# Fitting a nanobody to a charged helix-and-loop site

A protein surface that mixes charged and oily groups poses an awkward problem. A binder must cover the hydrophobic side chains while leaving nearby charges and backbone groups with either water or a new polar partner. The site here, on the UPF0122 protein GX864_03605 from the Terrabacteria group, sets lysines and glutamates beside a phenylalanine, an isoleucine and a short loop. The binder is a 122-residue nanobody. Nothing is measured in a laboratory: every structure and outcome comes from computation.

Target sequence: MEEIILLNELYDYYGELLTEKQRFYFEKYYFENLTMQEIAEIESVSKNAVSKQLDTIVKKLKDYEDKLKLKNKKENIRKIINKLDQEVQEEIEKHL

Starting nanobody: QVQLAESGGGLVQAGGSLRLSCAASGRTESLYTMGWFRQAPGKERDFVAGISLVYGDTYYADSVKGRFTITRDNYKNTLYLQMDSLKPEDTAVYYCKGVERDSVTGRFTIVWGQGTLVTVSS

Structure prediction before any mutation:
């Protein structure tokens, strides 16, 4: 449950850094709820190949966050600005 | 619509080679991926090899890696499976599979050939 929320968030930050093929796999599995077998049938690959590709994509997204920390930085900034006036918070949020 | 016609099956001794062909006809521009599958008596249909027609990537089942090679002739719209170092365990009906993508809806449709029998004797 929390893993799916995390991956969706990381995909929002880093999905454009994936190849078109990697985005296709991720979106079919996580957004459109196709099974690995259904994806394997479309891609003409084994189910194991789909599983390995999805694992690679997940590792890539997490590695991007480990190195770039955009999610972590945004969360820390939101904690700091929480004490500010609502209008100021909203203005800063536009740039995050 | 796409039609698929396999050929090249037959009887061969263990250690031998065969080359299967799959001629695609009709609206072949809609093809997204193609592949070879096989079904031995009493078993489920198994993936053998596949190819992305968009990206050119090829994929193989572990049981055939290093022995089988999938290729495509773009001019003839023909998919090939070169099968070397054949084993009795490779005995099966081999099916050509195509996956079409509708350019308007984006939906995928699977098309199968009728199959070609490969028998590998010991």
């Amino acid at each position: 449950m929390e893993e799916i929320i995390l991956l969706n968030e990381l995909y929002d930050y880093y999905g454009e850094l994936l190849t078109e093929k990697q985005r296709f796999y991720f979106e079919k599995y996580y957004f459109e709820n196709l099974t690995m077998q259904e994806i394997a049938e479309i891609e003409s690959v084994s189910k194991n190949a789909v599983s390995k590709q999805l694992d690679t994509i997940v590792k890539k997204l997490k590695d991007y966050e480990d190195k770039l920390k955009l999610k972590n930085k945004k969360e820390n900034i939101r904690k700091i600005i929480n004490k500010l006036d609502q209008e100021v918070q909203e203005e800063i949020e536009k740039h995050l | 619509q796409v039609q698929l016609a396999e050929s090249g099956g037959g009887l061969v001794q263990a250690g031998g080679s065969l080359r299967l062909s799959c001629a695609a006809s009709g609206r072949t521009e809609s093809l997204y991926t193609m592949g070879w599958f096989r079904q031995a008596p009493g078993k489920e249909r198994d993936f053998v090899a596949g190819i992305s027609l968009v990206y050119g990537d090829t994929y193989y089942a572990d049981s055939v890696k290093g022995r089988f090679t999938i290729t495509r002739d773009n001019y003839k719209n023909t998919l090939y499976l070169q099968m070397d170092s054949l084993k009795p365990e490779d005995t099966a009906v081999y099916y050509c599979k195509g996956v079409e993508r509708d350019s308007v809806t984006g939906r995928f449709t699977i098309v199968w050939g009728q199959g070609t029998l490969v028998t590998v004797s010991s």

Numbering runs sequentially along each chain, not by an antibody scheme. The target presents Lys21, Phe24, Lys28, Glu41, Ile42 and Glu43 on helices, and Ser44, Val45 and Ser46 on a loop.

The nanobody approaches with its three binding loops, CDR1 to CDR3. In CDR1, Tyr32 and Thr33 meet the target's stretch from Ile42 to Ser44. In CDR2, Asp57 and Tyr59 engage target Lys21. In CDR3, Lys97 hydrogen-bonds to the target's Glu41 backbone, while Val99 and Phe108 cover Ile42. Framework residue Phe47 lies against the target loop.

Every edit is made in the nanobody, and each trial is compared with the baseline, the best design up to that point.

## Trial 1: tyrosine 55 to asparagine, aspartate 57 to glutamate

These CDR2 edits are predicted to be tolerated, ranking about level with the baseline. Tyr55 only grazes target Glu20 and Lys21, and Asn55 makes no lasting contact. Glu57 keeps the salt bridge that Asp57 makes with Lys21, so either acid seems able to reach it. The nanobody's Ile110 also comes to rest on target Glu41, but the baseline stays unchanged.

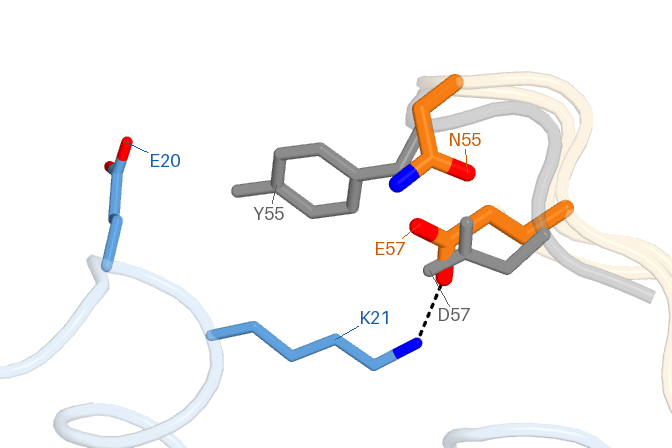
Aspartate 57 to glutamate and tyrosine 55 to asparagine near target Glu20 and Lys21, with old side chains gray, new ones orange and target residues blue. These views use one predicted model apiece and draw its polar contacts as dashes; a bond that most other predictions lack is treated as absent in the text.

## Trial 2: threonine 33 to serine, tyrosine 55 to arginine, arginine 101 to lysine, arginine 107 to serine

The calculation strongly disfavors this combination, and it is dropped. The variant has no reliable placement on the target, so its contacts cannot be read. In the baseline, Thr33 hydrogen-bonds to target Ser44 and the Ile42 backbone, while neither CDR3 arginine steadily touches the target. Those arginines might support their own loop, but no single edit can be blamed.

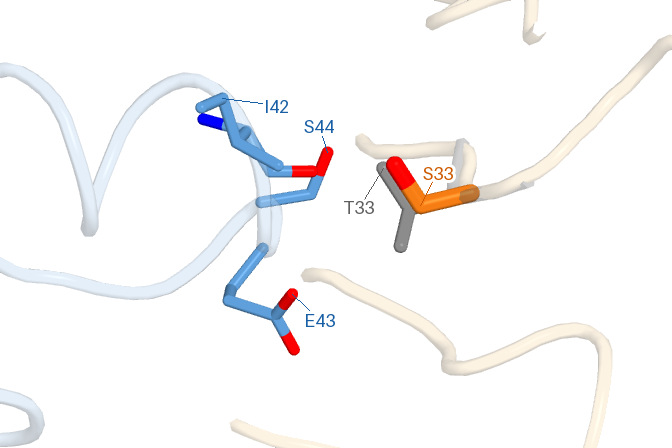
Threonine 33 to serine, laid onto the baseline pose beside target Ile42, Glu43 and Ser44.

## Trial 3: lysine 97 to glutamine

Glutamine at this CDR3 position ranks plainly lower than the baseline. Lys97 donates a hydrogen bond to the backbone of target Glu41. Glutamine can also donate, but it is shorter and uncharged, and this variant finds no convincing pose. The contacts leave the cause open, and the edit is set aside.

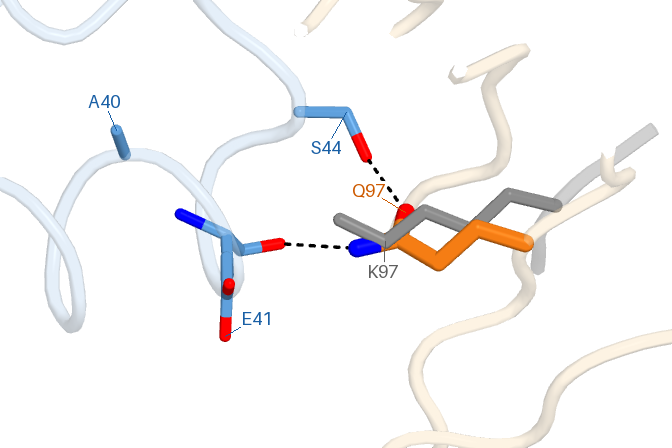
Lysine 97 to glutamine near target Ala40, Glu41 and Ser44.

## Trial 4: threonine 33 to serine, tyrosine 55 to arginine, tyrosine 59 to serine, lysine 97 to glutamine

This combination scores above the baseline and replaces it. Ser33 keeps threonine's hydrogen bonds to target Ser44 and the Ile42 backbone, though it no longer packs against Glu43. Arg55 forms a salt bridge with target Glu43 and lies along Lys21, at the price of bringing positive charges close together. Ser59 gives up tyrosine's hydrogen bond to Lys21 but still touches Val45.

Gln97 retains the bond to the target's Glu41 backbone and adds one to Ser44, while the nanobody's Ile110 settles against Glu41. Notice that this same glutamine is disfavored alone. An edit's effect can depend on its neighbors, and here the credit belongs to the set.

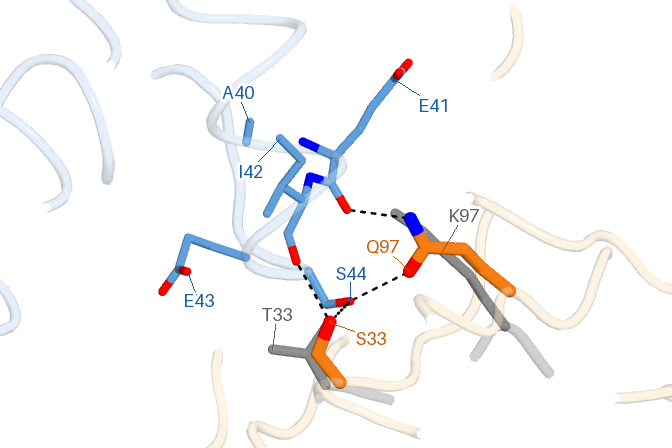
Threonine 33 to serine and lysine 97 to glutamine beside the target stretch from Ala40 to Ser44.

## Trial 5: arginine 55 to tyrosine

Restoring the tyrosine is predicted to be damaging. Tyr55 merely brushes target Glu20, so the salt bridge to Glu43 and the packing along Lys21 both disappear. This reversal isolates one member of the previous set, and suggests that arginine's contacts outweigh any repulsion from Lys21. Arg55 stays.

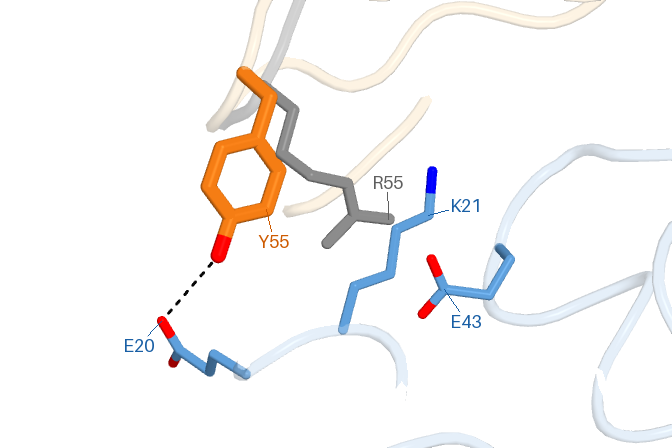
Arginine 55 to tyrosine near target Glu20, Lys21 and Glu43.

## Trial 6: valine 99 to alanine

The calculation favors alanine here, and it enters the baseline. Like valine, Ala99 in CDR3 packs against target Ile42, so the visible gains lie elsewhere. The nanobody's Tyr32 now reaches target Phe24, its Ile110 reaches Ile42, and its Met34 backbone hydrogen-bonds to Ser44. Removing valine's branches probably lets the surrounding residues sit closer. A smaller side chain can thus give a more extensive interface.

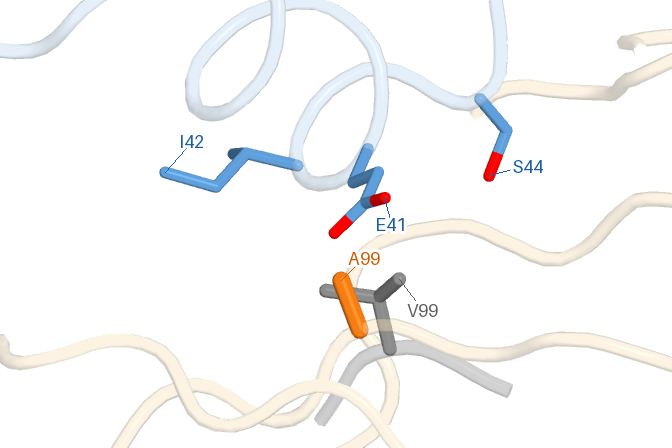
Valine 99 to alanine beside target Glu41, Ile42 and Ser44.

## Trial 7: serine 33 to histidine

Histidine scores far below the baseline and is discarded. The Ser33 hydroxyl sits close enough to bond with both target Ser44 and the Ile42 backbone, whereas the variant has no trustworthy pose. Histidine can form hydrogen bonds too, but its ring is probably too large for a space that suits serine or threonine.

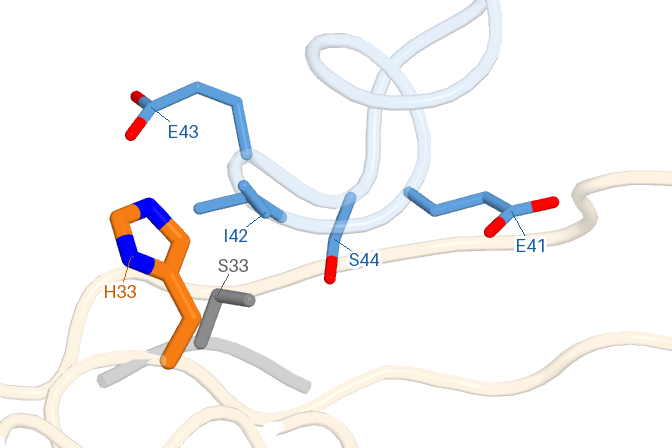
Serine 33 to histidine against target Glu41, Ile42, Glu43 and Ser44.

## Trial 8: glycine 35 to histidine

This CDR1 edit is predicted to be severely damaging, so glycine remains. Gly35 makes only glancing contact with target Ser44, and with histidine the complex cannot be placed reliably. A glycine with little contact may still matter because it leaves room. A ring here would plausibly crowd the target loop or the nanobody's own side chains.

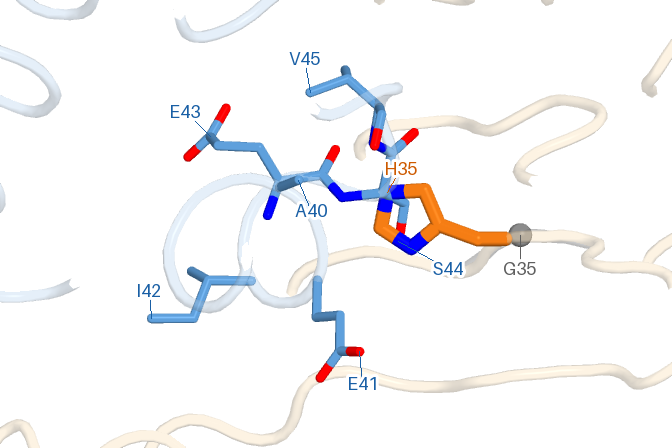
Glycine 35 to histidine, overlaid on the baseline pose near the target stretch from Ala40 to Val45.

## Trial 9: tyrosine 32 to tryptophan, glycine 35 to proline, aspartate 57 to glutamate, isoleucine 110 to leucine

Together these edits rank much lower, and none is kept. The baseline uses Tyr32 to cover target Phe24, Ile42 and Glu43, Asp57 to pair with Lys21, and Ile110 to pack on Glu41 and Ile42. The variant yields no dependable pose for comparison. Pro35 is a reasonable suspect, since it adds bulk and restricts the backbone, but the trial does not separate it from the others.

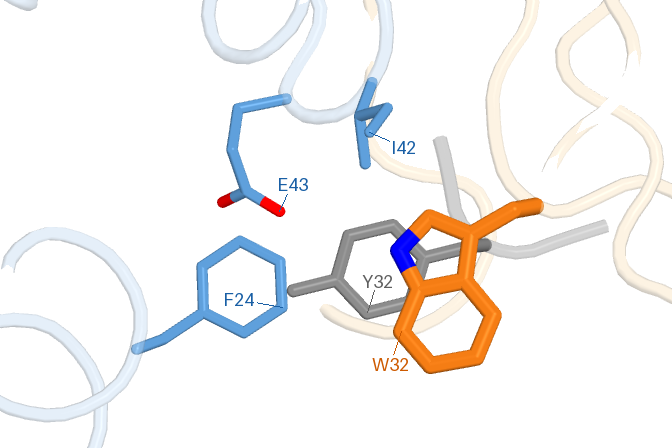
Tyrosine 32 to tryptophan beside target Phe24, Ile42 and Glu43.

## Trial 10: serine 33 to aspartate, glycine 50 to aspartate

The calculation heavily disfavors this pair, leaving the baseline in place. Ser33 and the CDR2 residue Gly50 both lie by target Ser44, and the variant has no settled position. Aspartate cannot replace serine as a hydrogen-bond donor to a backbone carbonyl. These edits also bring negative charge toward an already acidic stretch, so either repulsion or crowding could be responsible.

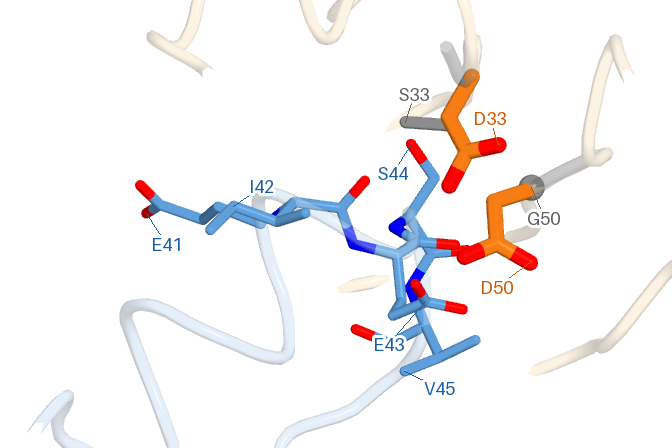
Serine 33 to aspartate and glycine 50 to aspartate, laid onto the baseline pose near the target stretch from Glu41 to Val45.

## Trial 11: tyrosine 32 to tryptophan, methionine 34 to glutamine

These CDR1 edits are predicted to be advantageous, and both join the baseline. Trp32 keeps tyrosine's packing on target Phe24 and Ile42 and its hydrogen bond to Glu43, though it no longer packs against that glutamate. Gln34 bonds to target Ser44 through its backbone, just as methionine does.

Tryptophan's broader ring may cover the hydrophobic patch more fully. However, the contacts change too little to explain the gain or to assign it to either edit.

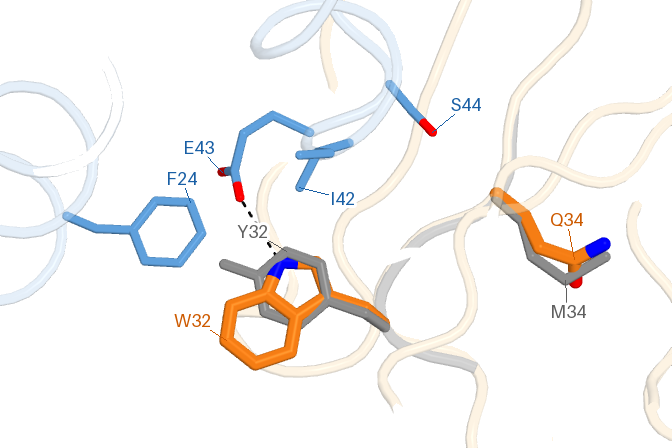
Tyrosine 32 to tryptophan and methionine 34 to glutamine near target Phe24, Ile42, Glu43 and Ser44.

## Trial 12: serine 33 to threonine, arginine 55 to glycine

This pair scores below the baseline and is not adopted. Thr33 preserves serine's hydrogen bonds and adds packing against target Ser44, and the nanobody's Phe37 gains contact with Glu41. Gly55, however, loses arginine's contacts with Glu43 and Lys21, and the neighboring Asp57 loses its salt bridge to Lys21. Given trial 5, removal of the arginine is the likelier cause.

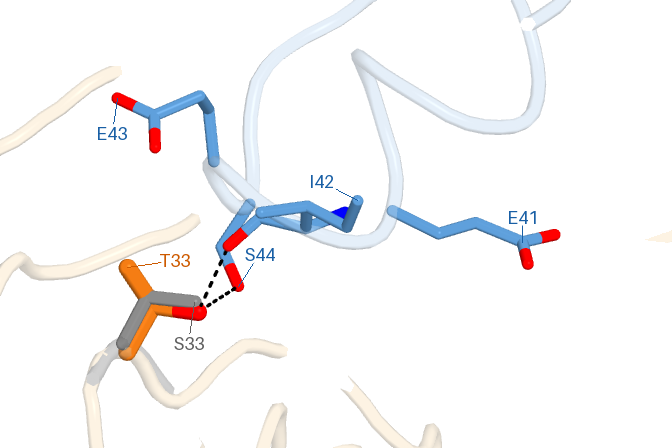
Serine 33 to threonine beside target Glu41, Ile42, Glu43 and Ser44.

## Trial 13: serine 33 to aspartate, glycine 50 to proline

The two edits rank far lower than the baseline and are dropped. No credible pose remains to show what becomes of Ser33's hydrogen bonds or Gly50's light contact with target Ser44. Asp33 is shared with trial 10, which casts suspicion on it, but proline could independently distort the strand leading into CDR2.

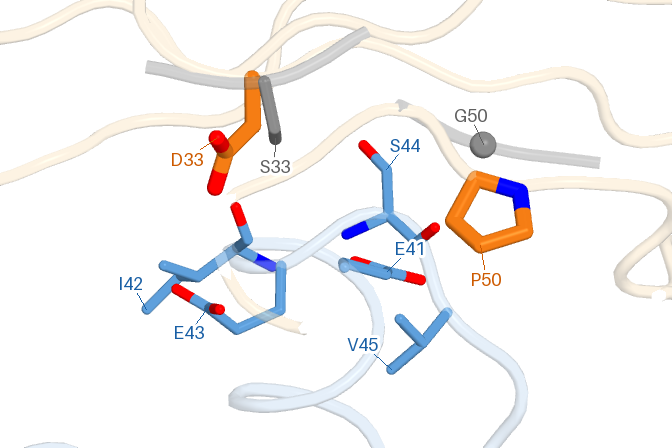
Serine 33 to aspartate and glycine 50 to proline, overlaid on the baseline pose by the target stretch from Glu41 to Val45.

## Trial 14: tryptophan 32 to methionine

Methionine is strongly disfavored by the calculation, and Trp32 stays. The packing on target Phe24 and Ile42 and the hydrogen bond to Glu43 all vanish, with Met32 making no stable contact. The nanobody's Arg55 also sits close to the positive charge of target Lys21 again. Hydrophobicity alone seems insufficient here: tyrosine and tryptophan each offer a flat ring with a hydrogen-bond donor, and methionine offers neither.

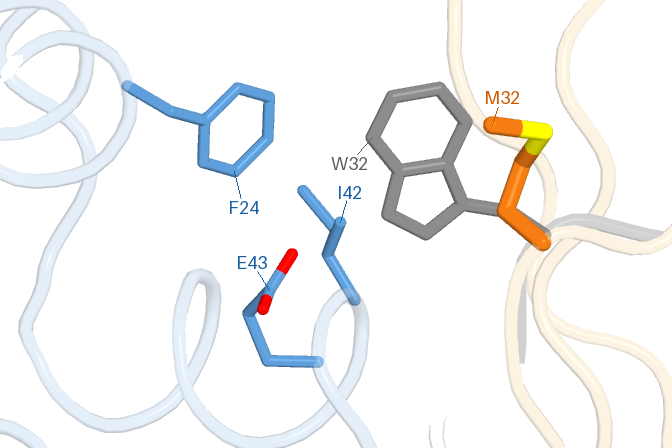
Tryptophan 32 to methionine near target Phe24, Ile42 and Glu43.

## Trial 15: arginine 55 to lysine

Lysine ranks lower than arginine and is not carried forward. Despite its matching charge, Lys55 holds no steady contact with the target. The nanobody's Asp57 also loses its salt bridge to Lys21, and Ser33 loses the packing on Glu43 that it has in the current baseline. Arginine's longer reach and broad guanidinium group probably let it engage Glu43 in a way lysine cannot.

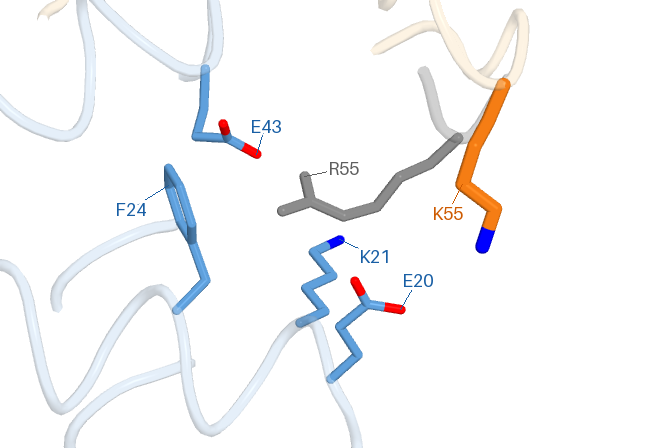
Arginine 55 to lysine among target Glu20, Lys21, Phe24 and Glu43.

## Trial 16: glycine 50 to aspartate, isoleucine 51 to glutamate, arginine 55 to asparagine, serine 59 to leucine

These CDR2 edits are predicted to be highly damaging, and the baseline holds. Gly50, Ile51 and Ser59 only skim the target loop, while Arg55 pairs with Glu43. The variant cannot be confidently positioned. It removes that arginine and adds two acids, one at a position that usually faces the nanobody's core, so several explanations remain possible.

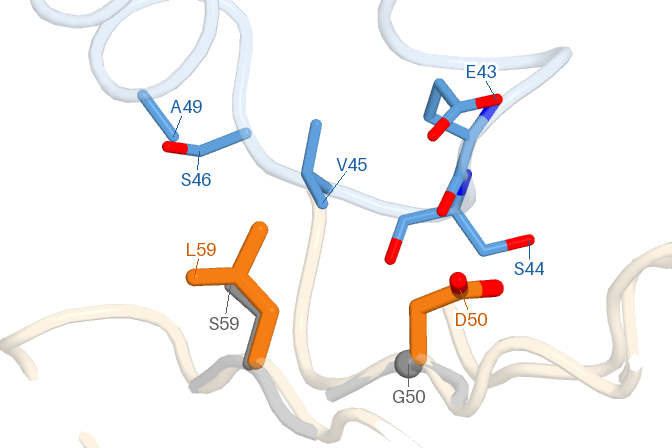
Serine 59 to leucine and glycine 50 to aspartate, laid onto the baseline pose near target Glu43, Ser44, Val45, Ser46 and Ala49.

## Trial 17: phenylalanine 108 to lysine

This CDR3 edit scores well below the baseline, a large loss, and is discarded. Phe108 packs against target Phe24, Lys28 and Ile42, whereas the lysine variant has no reliable pose. The edit likely strips cover from the hydrophobic patch while placing a positive charge near Lys28.

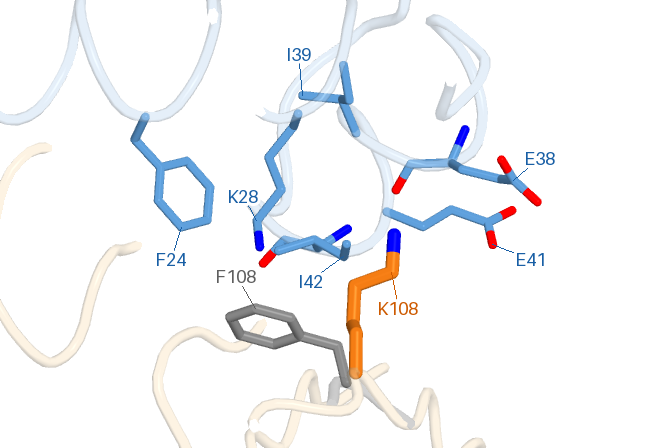
Phenylalanine 108 to lysine among target Phe24, Lys28, Glu38, Ile39, Glu41 and Ile42.

## Trial 18: glycine 35 to leucine

Leucine ranks far lower, so Gly35 is retained. Glycine's faint contact with target Ser44 again gives way to a complex with no dependable arrangement. Polar histidine and oily leucine fare similarly as single edits, which points to size as the problem.

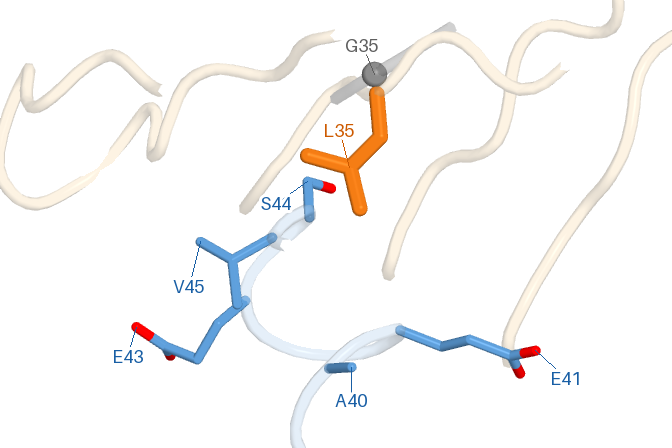
Glycine 35 to leucine, overlaid on the baseline pose near target Ala40, Glu41, Glu43, Ser44 and Val45.

## The final design

The best design overall comes from trial 11. It ranks far above the starting nanobody and has a confidently predicted interface. Relative to the start, it carries Trp32, Ser33, Gln34, Arg55, Ser59, Gln97 and Ala99.

Final nanobody: QVQLAESGGGLVQAGGSLRLSCAASGRTESLWSQGWFRQAPGKERDFVAGISLVRGDTSYADSVKGRFTITRDNYKNTLYLQMDSLKPEDTAVYYCQGAERDSVTGRFTIVWGQGTLVTVSS

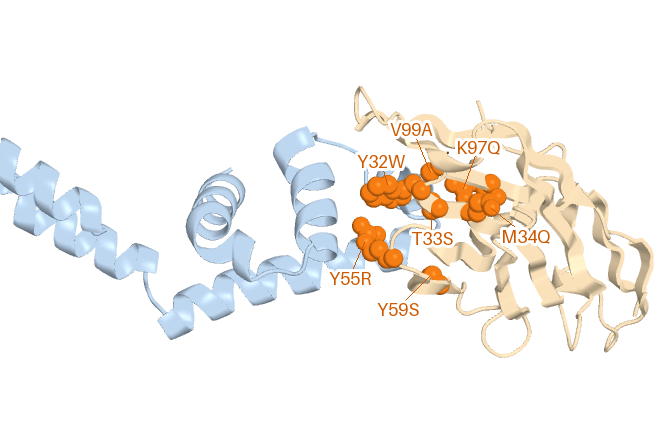
The final complex, with the target pale blue, the nanobody pale orange and side chains that differ from the start shown as orange spheres.

## What this target wants from a binder

The predictions favor aromatic cover for target Phe24 and Ile42, supplied by the nanobody's Trp32 and Phe108. The ring at position 32 also hydrogen-bonds to Glu43. A small residue at 99 appears to let these groups and Ile110 close in.

Along the target's Glu41 to Ser44 stretch, the favored design uses a small hydroxyl side chain at 33, the backbone at 34, and glutamine at 97, although that glutamine is disfavored without its accompanying edits. Arginine at 55 pairs with target Glu43, and an acid at 57 pairs with Lys21. Phe47 covers the target loop throughout the retained designs, but is never varied.

The predictions argue against bulk at 33 or 35, methionine at 32, lysine at 108, and giving up Arg55, even for another positive residue. Acid at 33 and replacements for Gly50 also look risky, though they appear only in combinations. Overall, the calculations favor a binder that covers the oily patch with rings, meets nearby charges with side chains of the right reach, and leaves room for the target loop around Ser44.